Substitutions in a minibinder against bacterial Dps

The target was the bacterial DNA starvation/stationary phase protection protein Dps.

Target sequence: MHNTKIDIEKETRESIIEMLNARLADSLDLKSQAKQGHWNLKGMSFIALHELFDQVATEVEDYSDMIAERVTILGGTAEGTVRVAAEKSTLSQYPMEITDGRDHVDALSTALSEFARATRANIDDSDEAGDAVTADLFTEVARGTDKLLWFVEAHIQN

Starting binder sequence: STGFTAEEEEILLRISFEFLLKLDPAEFERVKRRHGLDLPYDPAELKAVFDQAIAQVRAAAAQ

This is the structural model for those sequences.
Amino acid sequence: MHNTKIDIEKETRESIIEMLNARLADSLDLKSQAKQGHWNLKGMSFIALHELFDQVATEVEDYSDMIAERVTILGGTAEGTVRVAAEKSTLSQYPMEITDGRDHVDALSTALSEFARATRANIDDSDEAGDAVTADLFTEVARGTDKLLWFVEAHIQN
Amino acid sequence: STGFTAEEEEILLRISFEFLLKLDPAEFERVKRRHGLDLPYDPAELKAVFDQAIAQVRAAAAQ
């Protein structure tokens, strides 16, 4: 781990980096899941959903960048390759044999919910560890994820 | 079959219509090509296509 003048103890930075890399893996998986639905949603009824899934992928990619950069700012190494994400992601797997548009919505809303829950737990964990700046970052990510979930769920419910 | 109820599919069609109305011509053509759809750009003609699709969804649900 690299030295820094940031006024957070090394042991705390190591713990925070572990949380960040866990959410980085989730976010990369989540982006891939959103793209999977985006590519496989076609038809007149699904034009808006197809674009919404791509919006989810784009916004989650921004979250990945924020998380990865915080890791390196704290002196760590961002662990952001596909094979690492596949091994470390905690999200439910996206079903590959979906034939109904509703099942795509169910799959993505599940992944968004799981990511938001894990991210929200890390708000408390990072704050208790003594890094309120990382807690703020997780708050921003959780808030954005909740909004994306709200948009996706609106297509299942009225 | 989409897996959605008729009411849900009607809402998806209305949302898709509103989304398409906001596109400029280049974006509209990109979306048409992506979905393999033959949709008119003119707002009144586009509305007629989507109103007909909604009517078909309702008719199928009444059977």

All structures and binding effects reported here were predicted by computation, and none was measured.

Round 1 changed F to Y at position 19, in the binder's first helix, where F19 lay against target I47 and E51. The substitution left predicted binding about where it was, and the starting design remained the current lead. Y19 kept both contacts, suggesting that the ring did the work and the hydroxyl added little.

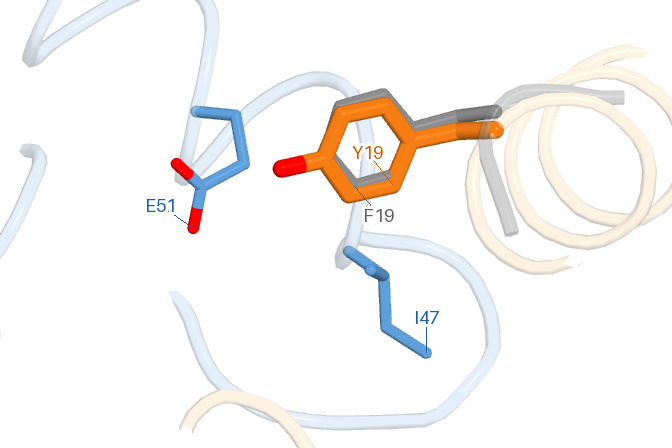
F to Y at position 19, with the old side chain gray, the new one orange, and target I47 and E51 blue. Throughout, dashed lines are the polar contacts of just the one model drawn; the text counts only contacts that most of the models share.

Round 2 changed R to Y at position 34, in the second helix, where R34 touched target H50 and formed a salt bridge with target E51. This variant outperformed the current lead in predicted binding and replaced it. Y34 gave up the salt bridge, but rested against target K42 and H50 and hydrogen-bonded to the backbone of target W39. A ring tipped with a hydroxyl appeared to suit this site better than a flexible, charged chain.

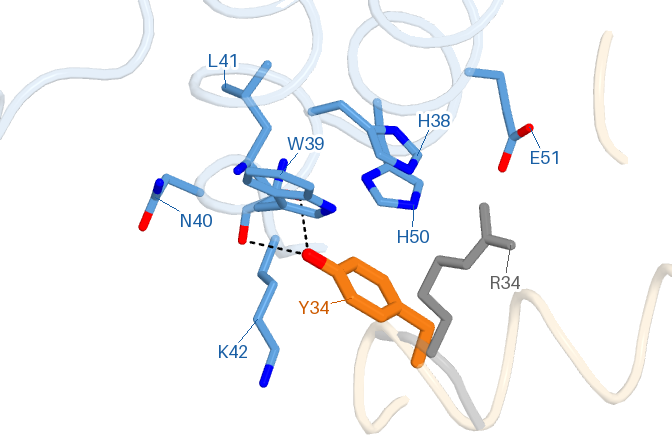
R to Y at position 34, with target W39, K42, H50 and E51.

Round 3 changed L to Y at position 20, where the first-helix leucine contacted target I47. The model indicated a much weaker interface, and L20 was retained. No reliable bound arrangement emerged, so contacts could not explain the loss, although the larger ring may not have fitted beside target I47.

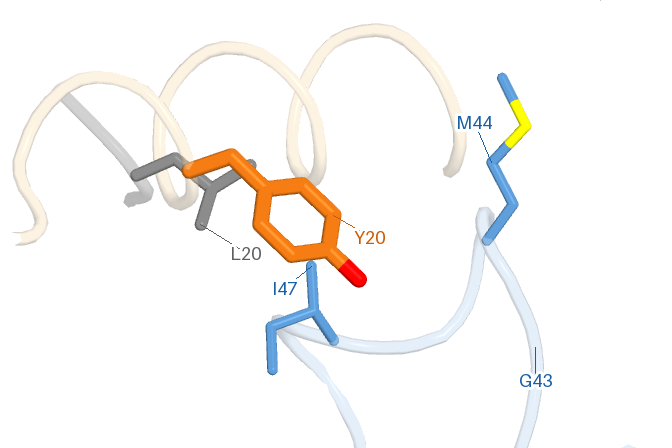
L to Y at position 20, with target G43, M44 and I47.

Round 4 combined E to K at position 8, V to E at position 49 and F to L at position 50. In the first helix, E8 formed a salt bridge with target R102; in the third, V49 grazed target M44 and F50 lay against it. The combination was predicted to be strongly detrimental to binding and was dropped. K8 touched target R102 without a salt bridge, E49 and L50 made no lasting contact, and binder T2 lost its hold on the target. Charge repulsion and lost hydrophobic packing could both have contributed.

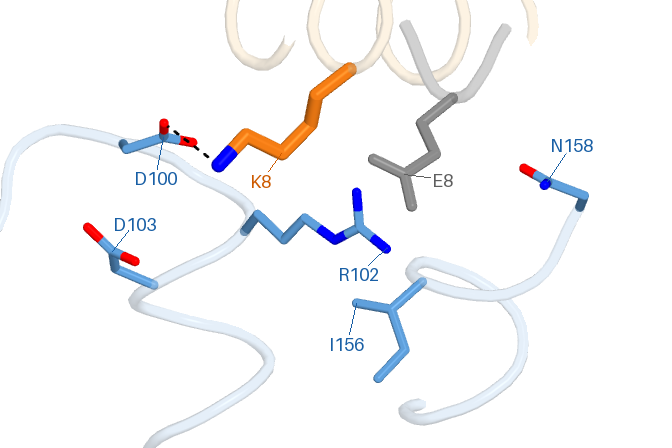
E to K at position 8, with target D100, R102 and I156.

Round 5 paired I to T at position 15 with F to Y at position 19, both in the first helix. I15 had contacted target A48, and F19 target I47 and E51. Predicted engagement with the target intensified, and the variant became the current lead. T15 met target H155, Y19 added a hydrogen bond to target E51, and binder E8 gained one to the backbone of target Q157. Since Y19 alone had been neutral, T15 was the likelier source of the gain.

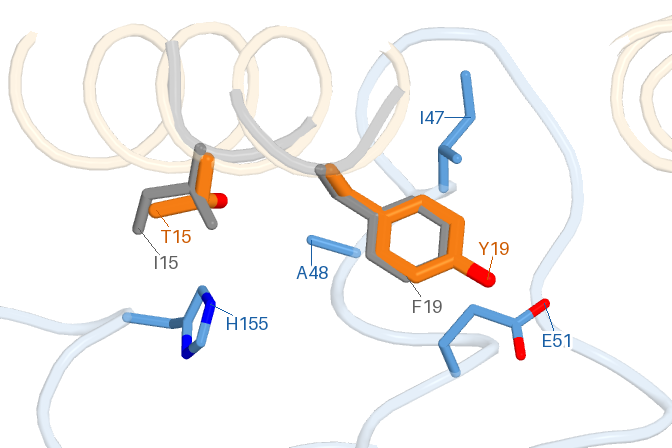
I to T at position 15 and F to Y at position 19, with target I47, A48, E51 and H155.

Round 6 combined Y to R at position 19, H to S at position 35 and L to R at position 37. Y19 had contacted target I47 and E51, and the loop residue L37 target M44. H35, in the second helix, had nestled among target K42, G43, I47 and H50. The set shifted predicted binding sharply for the worse and was discarded. R19 formed a salt bridge with target E51 but left I47, S35 made only a backbone hydrogen bond with target M44, and R37 still touched that methionine. The new polar bonds probably could not replace the packing of the lost rings.

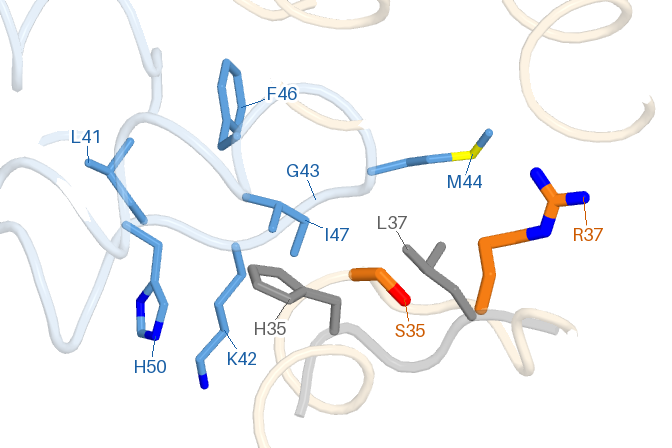
H to S at position 35 and L to R at position 37, with target K42, G43, M44, I47 and H50.

Round 7 paired S to A at position 16 with Y to R at position 34. S16, in the first helix, had hydrogen-bonded to the target backbone at S45, I47 and A48, as Y34 had at W39. This binder fell far short of the current lead in predicted binding and was not kept. A16 only brushed the target, and R34 retained just target H50. Removing both hydroxyls from their backbone partners was a plausible cause, though their shares were not separated.

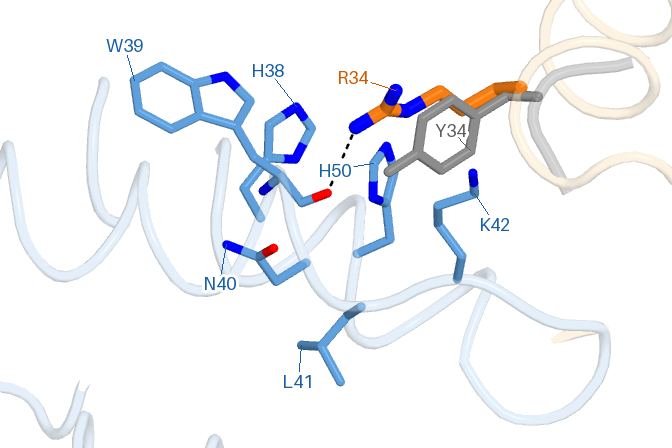
Y to R at position 34, with target W39, K42 and H50.

Round 8 changed Y to F at position 19, where the tyrosine touched target I47 and hydrogen-bonded to target E51. In the model the interface stayed about as strong, and the current lead kept Y19. F19 lay against both residues without the hydrogen bond, again suggesting a dispensable hydroxyl and supporting T15 as the useful substitution in round 5.

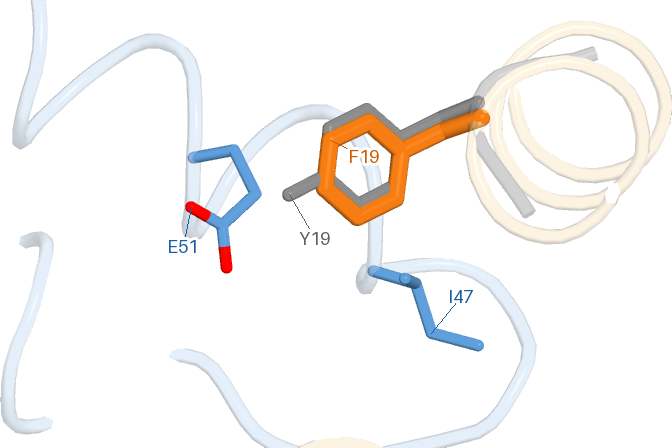
Y to F at position 19, with target I47 and E51.

Round 9 paired T to K at position 2 with F to S at position 50. T2, in the binder's opening loop, had touched target F46 and made backbone hydrogen bonds with target G101 and R102, while F50 covered target M44. For predicted binding the pair was detrimental, and it was set aside. K2 merely skimmed target D100 and R102, and S50 held no stable contact. Target M44 gained binder F17 but lost binder A53. Loosening either site could have accounted for the decline.

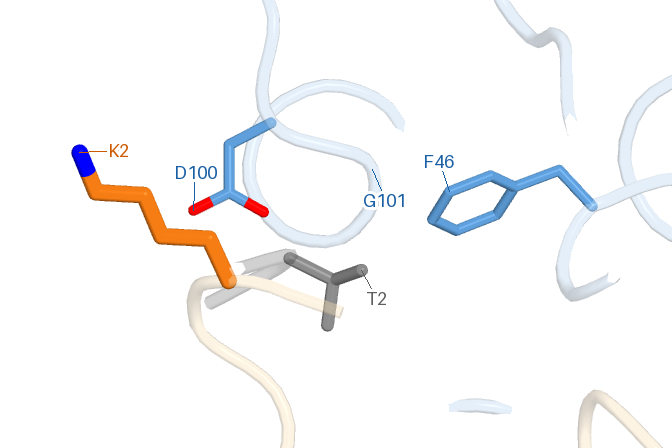
T to K at position 2, with target F46, D100 and G101.

Round 10 combined I to F at position 11, S to M at position 16 and Y to N at position 34. I11, in the first helix, had touched target Q157, while S16 and Y34 bonded to the target backbone. Predicted engagement faded greatly, and the current lead stood. The model settled on no dependable complex, leaving no contacts to interpret, although the loss of the same two hydroxyls echoed round 7.

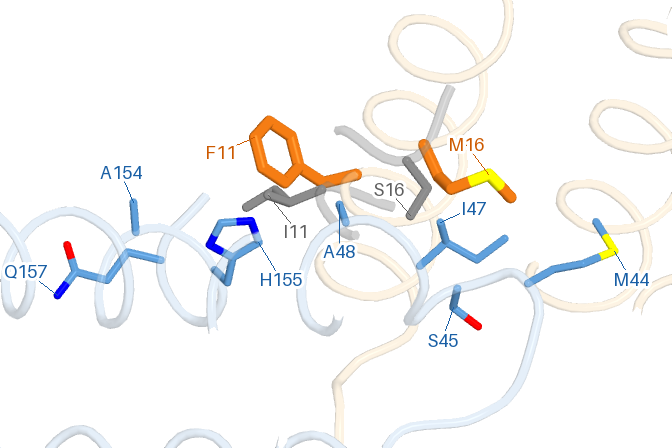
I to F at position 11 and S to M at position 16, with target S45, I47, A48 and Q157.

Round 11 changed E to R at position 8, where the glutamate paired with target R102 and contacted target I156 and Q157. The substitution shifted predicted binding unfavorably and was not adopted. R8 hydrogen-bonded to the backbone of target I156 but placed a positive charge near target R102. As with lysine in round 4, an attraction had probably become a repulsion.

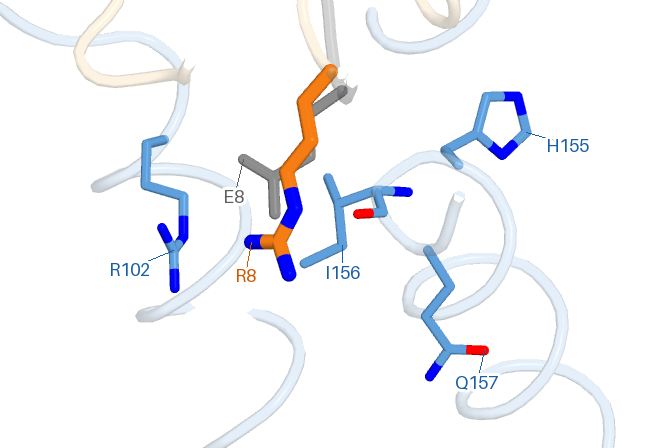
E to R at position 8, with target R102, I156 and Q157.

Round 12 changed L to Y at position 39, a binder loop residue in marginal contact with target I47. The resulting binder underperformed the current lead in predicted binding, so L39 stayed. Y39 leaned on target M44, and this added contact did not explain the decline.

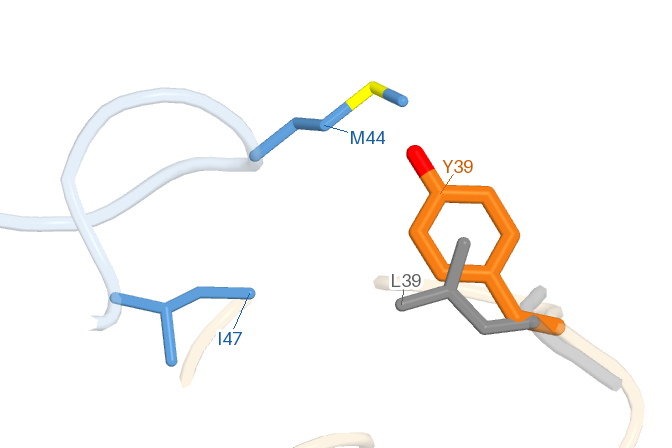
L to Y at position 39, with target M44 and I47.

Round 13 combined L to A at position 12, T to R at position 15 and Y to F at position 19, all in the first helix. L12 had contacted target S45, L49 and H155, T15 target H155, and Y19 target I47 and E51. The model indicated a stronger interface, and the variant became the current lead. A12 kept only target S45, while binder F4 took up target L49. R15 lay along target A154 and H155 and hydrogen-bonded to the A154 backbone, and F19 preserved the ring contacts. Given round 8, the gain probably came from the reach of R15, the room left by A12, or both.

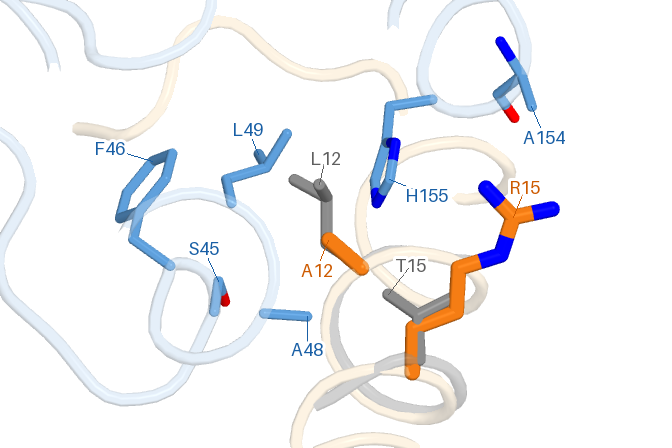
L to A at position 12 and T to R at position 15, with target S45, L49, A154 and H155.

Round 14 changed Y to F at position 34, where the tyrosine now hydrogen-bonded to the backbone of target H38 and W39. The substitution was predicted to be detrimental to binding, and Y34 was retained. F34 still rested against target K42 and H50 but lost the hydrogen bonds. Because only the hydroxyl was removed, it appeared to matter here, unlike at position 19.

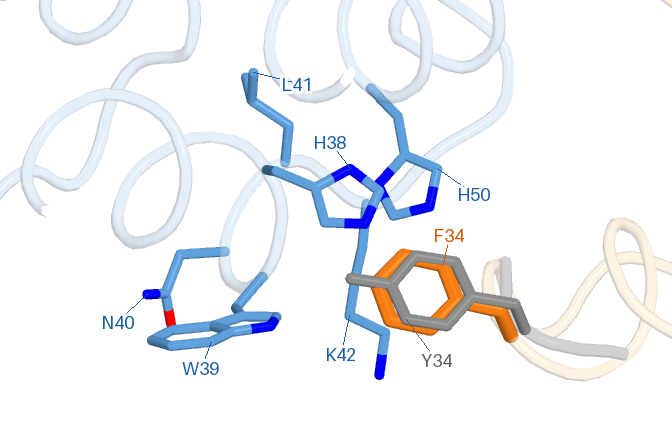
Y to F at position 34, with target H38, W39, K42 and H50.

Round 15 changed L to V at position 37, where the loop leucine spanned target M44 and I47. Modelled engagement faded, and L37 was kept. V37 touched only target M44, suggesting that valine was too short to cover both hydrophobic side chains.

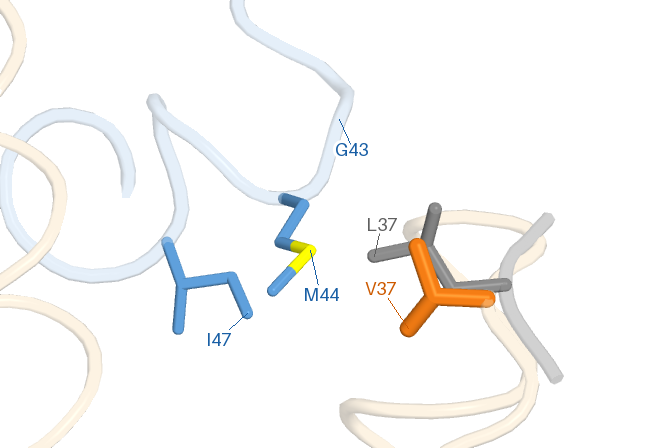
L to V at position 37, with target G43, M44 and I47.

Round 16 changed I to Q at position 11, where the isoleucine only lightly contacted target A154 and Q157. Placed in the current lead, the substitution moved predicted binding unfavorably and was not carried forward. Q11 still grazed target Q157, and the small contact changes offered no clear explanation.

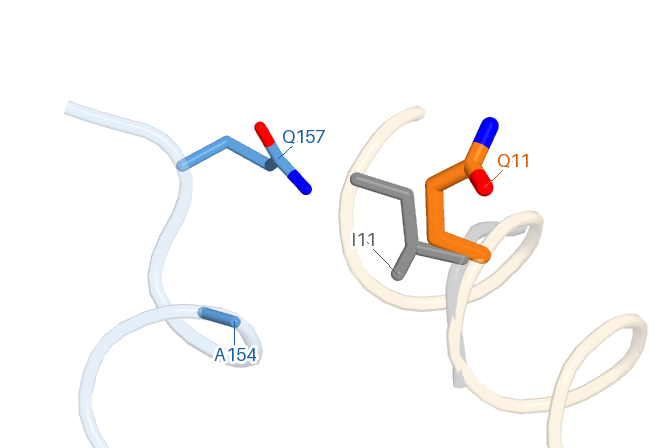
I to Q at position 11, with target A154 and Q157.

The best design overall came from round 13 and was predicted to bind far better than the start. It differed by L to A at position 12, I to R at position 15 and R to Y at position 34.

Final binder sequence: STGFTAEEEEIALRRSFEFLLKLDPAEFERVKRYHGLDLPYDPAELKAVFDQAIAQVRAAAAQ

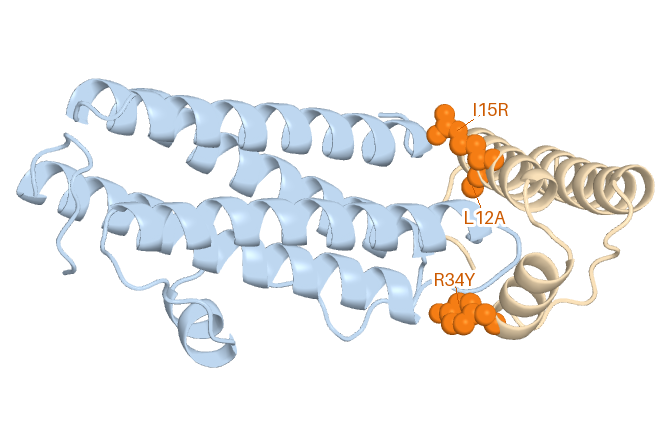
The final complex, with the target pale blue, the binder pale orange, and side chains that differ from the start as orange spheres.

Taken together, the predictions favored a binder that covered target M44 and I47 with hydrophobic side chains, here L13, F19, L20, L37 and F50, and hydrogen-bonded to the nearby target backbone. Those bonds came from a small serine at binder position 16, a histidine at 35 and a tyrosine at 34, whose hydroxyl had the most direct support. Position 19 accepted either F or Y. Elsewhere, the favored binder placed T2 and F4 against target F46, an acidic residue at position 8 opposite target R102, and R15 along target A154 and H155, the last tested only together with A12.

The predictions disfavored a positive charge at binder position 8, tyrosine at 20 or 39, glutamine at 11, a shorter side chain at 37 and loss of the hydroxyl at 34. Replacements of binder T2, S16, H35 and F50 also fared poorly, but only in combinations, so the case for keeping each was less direct.